User: What are the starting sequences, and how does the design sit on its target?

Model: The target is Pleckstrin homology domain-containing family J member 1: MRYNEKELRALSRQPAEMAAELGMRGPKKGSVVKRRLVKLVVNFLFYFRTDEAEPLGALLLERCRVSQEEPSAFSISFLEDPERKYHFECCGQEQCQAWVEALRRARWGSDSLEVMSICGKASSSTGMRSRR

The starting design is a 73-residue minibinder: QRERLRNRGYRIYRRLRDIMYRRPGSEEAVRLFREVRHSYFRAIVSEDDEEAARFYEEFFRLSRELARLLAAQ

Structure prediction before any mutation:
């Protein structure tokens, strides 16, 4: 399914259910933790450079596992693409637990918006992720 | 206007999702919520404003139906 990037950017500006500056590391080999503004809106997790209004990308929280890896760190992995794992670092255990609970709640439902692997993207990816 | 539909749709979907997470209710309510969610996501991702409006209309109708079902149980 093709995502409307303009509408996703508009959605990213809605009041977030939860938002914080977190350490974030993507799944690519050699990735490093960077500070990102992270916003949960419905079942999308948007992430931004801390000084920019446009999102760098978004995760669709479908068919994913949210795991607390350490007292103040959690990960999001995707069932059909286990190597696609995002790591997040919180400032403390209470924040980490609140994020894990909110993310697990937001991932309600397992209906896929994609029918198959389209353009090699996982079902939980959005068109906002570097479609250059 | 698509912005008005987006704002209204967001509030309704978020409320229903939170209710379903706490108390999913009957199997019928779960099935109906999946239709609600599907129509909402179709509306969000549609490139055409008129197509999006049609999905929002369906979403609002299904959402009212789900709300009535939840109130009855």
């Amino acid at each position: 399914m093709r995502y409307n990037e303009k509408e996703l950017r508009a959605l990213s500006r809605q009041p977030a259910e939860m938002a914080a500056e977190l350490g974030m590391r993507g799944p690519k080999k050699g990735s490093v933790v960077k500070r990102r503004l992270v916003k949960l809106v419905v079942n999308f997790l948007f992430y931004f450079r801390t000084d920019e209004a446009e999102p760098l990308g978004a995760l669709l929280l479908e068919r994913c596992r949210v795991s607390q890896e350490e007292p103040s760190a959690f990960s999001i992995s995707f069932l059909e693409d286990p190597e696609r794992k995002y790591h997040f670092e919180c400032c403390g255990q209470e924040q980490c637990q609140a994020w894990v609970e909110a993310l697990r709640r937001a991932r309600w439902g397992s209906d896929s918006l994609e029918v198959m692997s389209i353009c090699g993207k996982a079902s939980s990816s959005t068109g906002m992720r570097s479609r250059r | 206007q698509r912005e008005r539909l987006r704002n209204r749709g967001y509030r309704i979907y978020r409320r229903l999702r939170d209710i379903m997470y706490r108390r999913p209710g009957s199997e019928e309510a779960v099935r109906l919520f999946r239709e609600v969610r599907h129509s909402y996501f179709r509306a969000i991702v549609s490139e055409d404003d008129e197509e999006a409006a049609r999905f929002y209309e369906e979403f609002f109708r299904l959402s009212r139906e789900l709300a009535r079902l939840l109130a009855a149980q």

All structures and binding effects here are inferred by computation, not observed. The binder's first helix runs from target E7 past V42 and E17 to R105 and W108, while its second meets target E62, F44 and Y3.

User: What do R14W in the binder's first helix and R37K in its second do together?

Model: Computed binding goes down. R14 lies against target E17 and R37 forms a salt bridge with target E62, but the variant cannot be placed reliably, so neither mutation can be singled out.

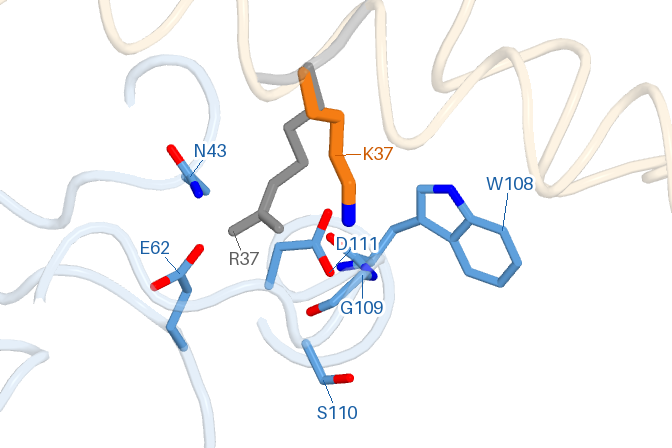
R37K laid onto the earlier pose near target N43, E62 and W108, with the old side chain gray, the new one orange and target residues blue. In every panel, a dashed line is a polar contact in that particular model; the text follows the consensus of the predictions, so the two can differ.

User: And R17N, in the first helix?

Model: Predicted affinity decreases. R17 pairs with target E17, hydrogen-bonds to the backbone of target V42 and touches target A106. Short, neutral asparagine probably cannot replace those links, though its pose is uncertain.

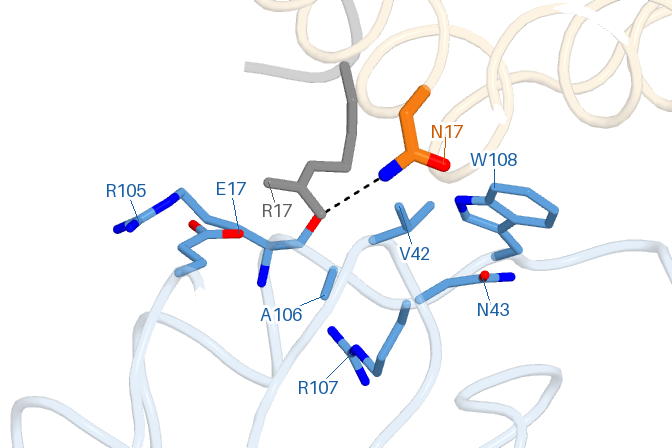
R17N with target E17, V42 and A106.

User: What about Y13I, one turn earlier?

Model: Computed binding is essentially unchanged, so the parent sequence stays. Isoleucine only grazes target V42, where tyrosine rests. The binder shifts and its Y10 gains contacts with target E17 and V42, which may compensate.

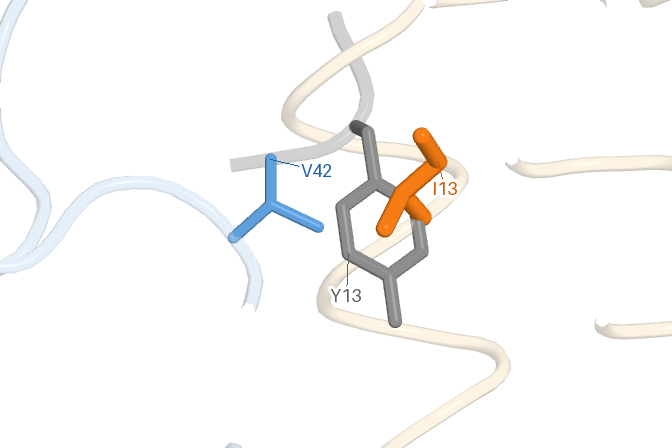
Y13I with target V42.

User: How does Y21R, late in that helix, fare?

Model: It is expected to be a weaker binder. Y21 hydrogen-bonds to target E101 and lies against target R105. No dependable pose emerges, but a second positive charge beside R105 may be unwelcome.

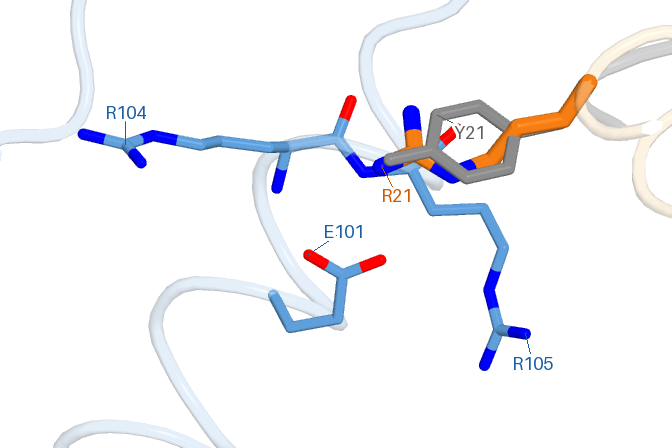
Y21R laid onto the earlier pose, with target E101, R104 and R105.

User: What happens with F41D and V45L in the second helix?

Model: Predicted affinity increases sharply, and this becomes the parent sequence. Position 41 trades contact with target F44 for a hydrogen bond to target N43 and packing on N43 and L60. Position 45 moves from target Y3 to L8 and F44, greasy partners that suit leucine. In the shifted pose, binder Y13 also bonds to N43. This round cannot divide the credit.

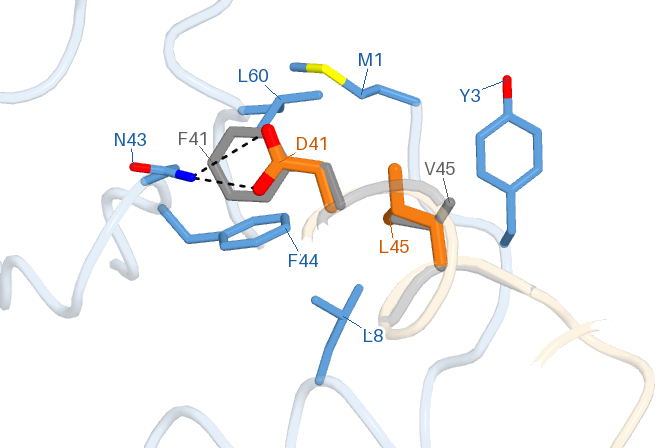
F41D and V45L with target L8, N43, F44 and L60, the old binder laid onto the new pose.

User: And Y10A in the first helix, P24Q in the following loop and R31W in the second helix?

Model: Computed binding goes down steeply. Alanine gives up tyrosine's backbone bond to target P15 and most of its packing on target Q14 and V42. Q24 loses proline's contact with target W108, while W31 reaches target M128, R129 and S130. The pose shifts, and the losses apparently outweigh that gain.

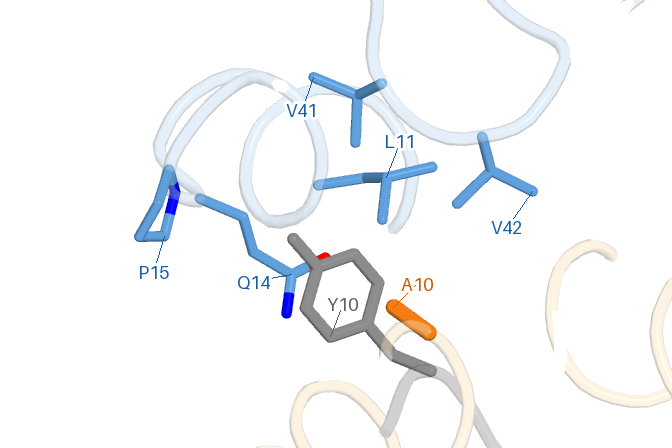
Y10A with target Q14, P15 and V42.

User: What does D18N, in the first helix, do?

Model: Predicted affinity decreases greatly. D18 has no lasting target contact and N18 just brushes target R105, so local contacts do not explain it. The binder does shift, separating its R14 from packing on target E17 and its R37 from target N43.

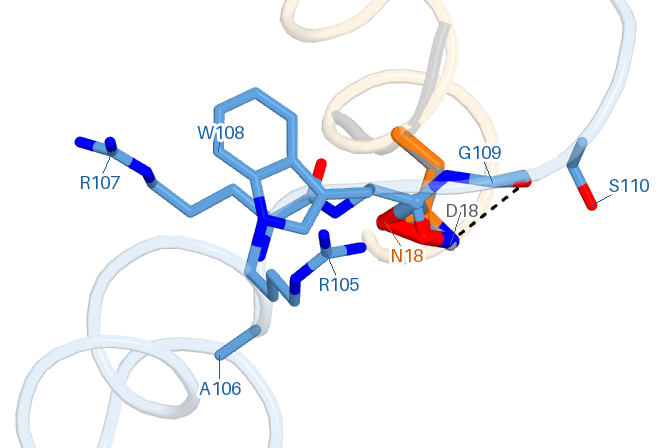
D18N with target R105 to S110, the old binder laid onto the new pose.

User: And R22E, at the end of that helix?

Model: This is expected to be a stronger binder, and E22 joins the parent sequence. Neither side chain keeps hold of the target, so contacts offer no explanation. Reducing the helix's positive charge might help.

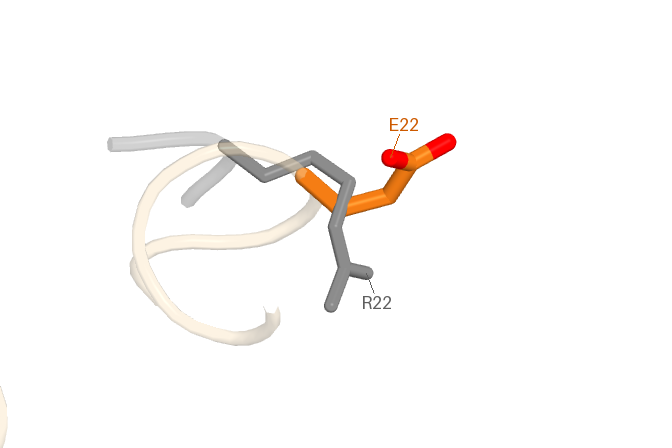
R22E, with no target residue close enough to draw.

User: What if D41F restores the original phenylalanine?

Model: Computed binding goes down a long way. The ring still touches target N43 and L60 but cannot make aspartate's hydrogen bond to N43, and binder Y13 and R37 lose their packing on N43. With L45 retained, this isolates D41: its polar bond seems worth the like charge of nearby target E62.

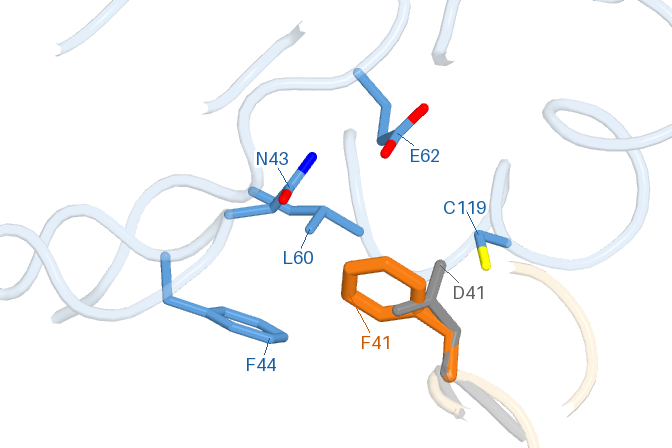
D41F with target N43, L60 and E62, the old binder laid onto the new pose.

User: How about L45W, one turn along?

Model: It is expected to be a much weaker binder. Tryptophan adds target Y3 and L8 to leucine's contact with F44, but the pose shifts, breaking binder R14's salt bridge with target E17 and binder R37's backbone bond to target R107. The ring is probably too bulky here.

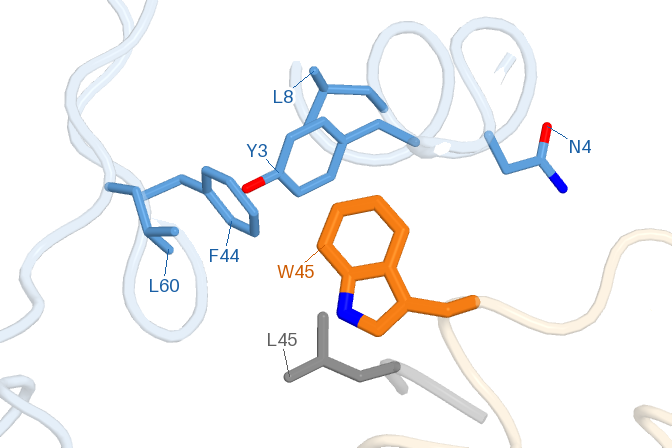
L45W with target Y3, L8 and F44.

User: What about R17P, with S46A in the second loop and F55Y in the third helix?

Model: Predicted affinity decreases markedly. The salt bridge to target E17 disappears, as does serine's faint contact with target N4, and the binder sits differently. Position 55 has no stable target contact either way. Helix-breaking proline is the likeliest cause, though it is not isolated.

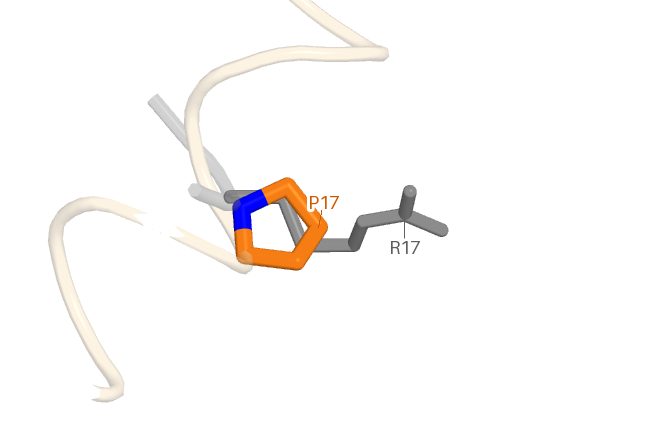
R17P, the old binder laid onto the new pose, with no target residue close enough to draw.

User: And Y13R with H38D and D41F in the second helix?

Model: Computed binding goes down heavily. Positions 13 and 41 both lose their hydrogen bonds to target N43. R13 keeps target V42, D38 picks up target M1, and F41 settles among target Y3, L11, V42 and F44. Binder R2 and R6 also lose their salt bridges to target E7. D41F is costly alone, so the other mutations' effects are unclear.

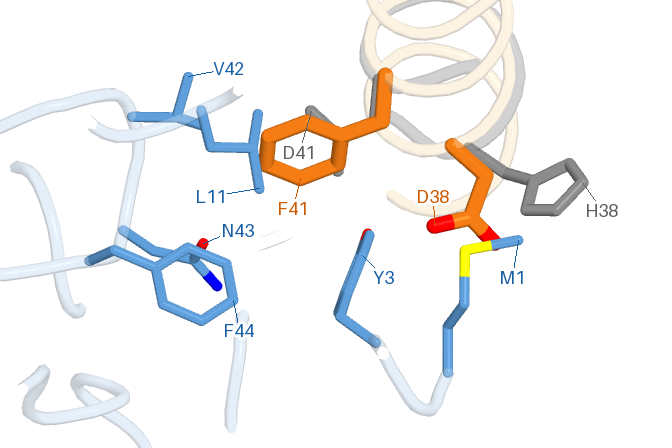
D41F and H38D with target M1, Y3, N43 and F44, the old binder laid onto the new pose.

User: What does R17L do alongside D18N?

Model: The pair is expected to be a weaker binder. Leucine exchanges the salt bridge with target E17 for packing on target V42, N18 skims target E17 and R105, and binder Y13 loses its bond to target N43. The drop is smaller than for D18N alone, so leucine cannot simply be blamed.

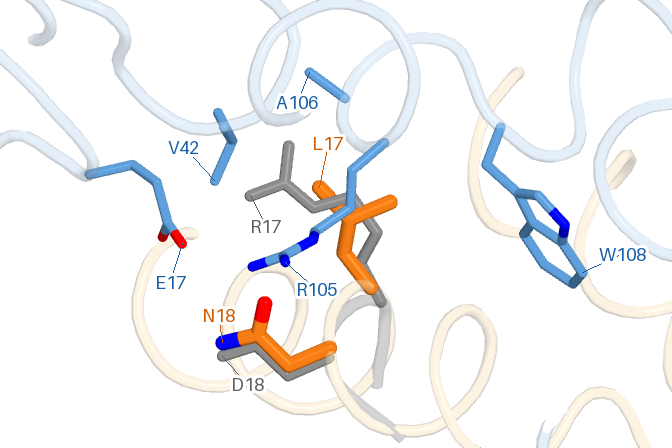
R17L and D18N with target E17, V42 and R105, the old binder laid onto the new pose.

User: And Y10L, Y21F and R37F together?

Model: Predicted affinity holds about level, and the parent sequence stays. All three lose hydrogen bonds to the target backbone but keep some packing: L10 on target Q14, F21 on target R105 and W108, and F37 on target N43 and W108. Added packing around W108 may offset the lost bonds.

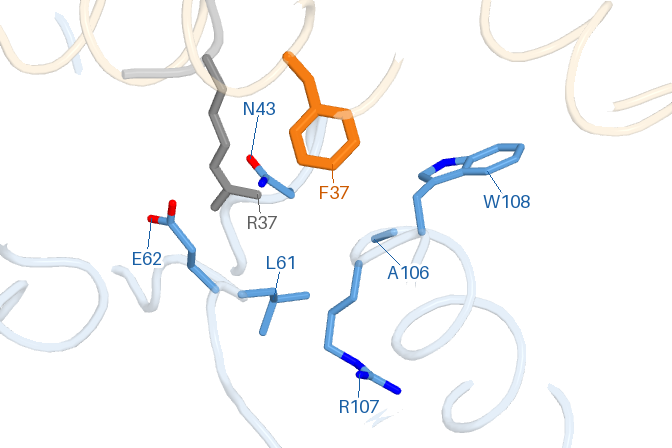
R37F with target N43, R107 and W108.

User: How do Y10A and D41E fare?

Model: Computed binding goes down substantially. Position 10 loses its hold on target L11, Q14, P15 and V42. Glutamate, one carbon longer than aspartate, bonds to target Y3 instead of N43, and binder Y13 loses N43 too. Either mutation could be responsible.

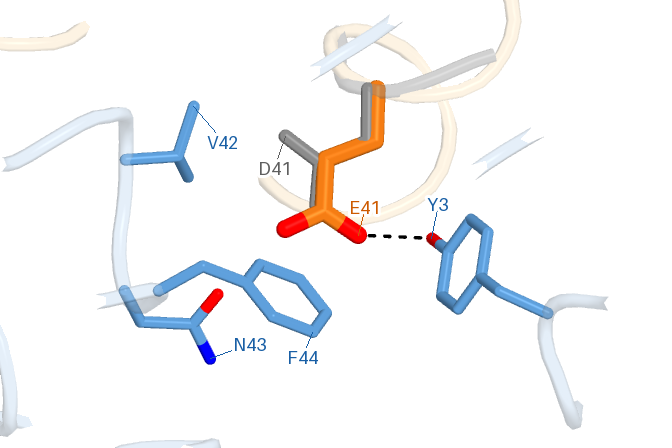
D41E with target Y3, N43 and F44, the old binder laid onto the new pose.

User: What about R2V, F33Y and E58A, one in each helix?

Model: Predicted affinity increases, and all three enter the parent sequence. V2 gives up a salt bridge with target E7, although binder R6 gains packing there. Y33 keeps the ring's contact with target W108 and adds G109, while position 58 makes no persistent target contact. Broader coverage of the W108 loop may help, but no mutation is isolated.

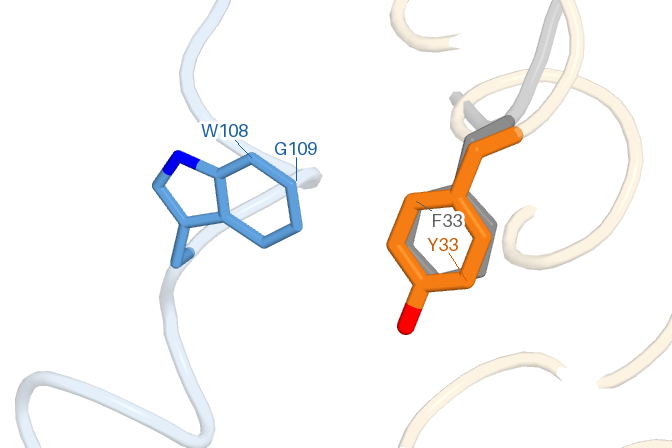
F33Y with target W108 and G109.

User: Which design is best overall?

Model: The one carrying R2V, R22E, F33Y, F41D, V45L and E58A. It is expected to be a much stronger binder than the start, with a confidently predicted interface: QVERLRNRGYRIYRRLRDIMYERPGSEEAVRLYREVRHSYDRAILSEDDEEAARFYEAFFRLSRELARLLAAQ

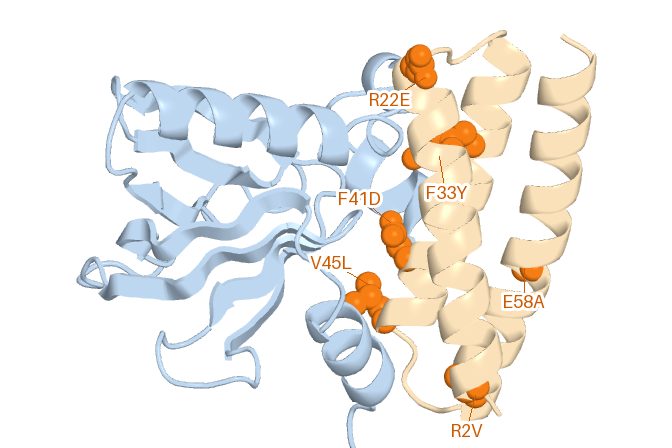
The final complex, target pale blue and binder pale orange, with side chains that differ from the start as orange spheres.

User: What does this target want from a binder?

Model: The predictions favor aspartate at binder position 41, bonding to target N43 alongside binder Y13, and mid-sized hydrophobics at 44 and 45 against target L8 and F44. Arginines at 14 and 17 pair with target E17, and another at 6 with target E7. Binder M20, P24, V30 and aromatics at 21 and 33 gather around target W108. Binder R37 bonds to nearby target backbone and Y10 covers target V42, though hydrophobic replacements at both are tolerated in one combination. Acidic residues are favored at 18 and 22, despite lacking lasting contacts.

The predictions disfavor phenylalanine at 41, tryptophan at 45, asparagine at 17 or 18, and arginine at 21. Alanine at 10, proline at 17 and glutamate at 41 also look risky, though each appears only alongside other mutations.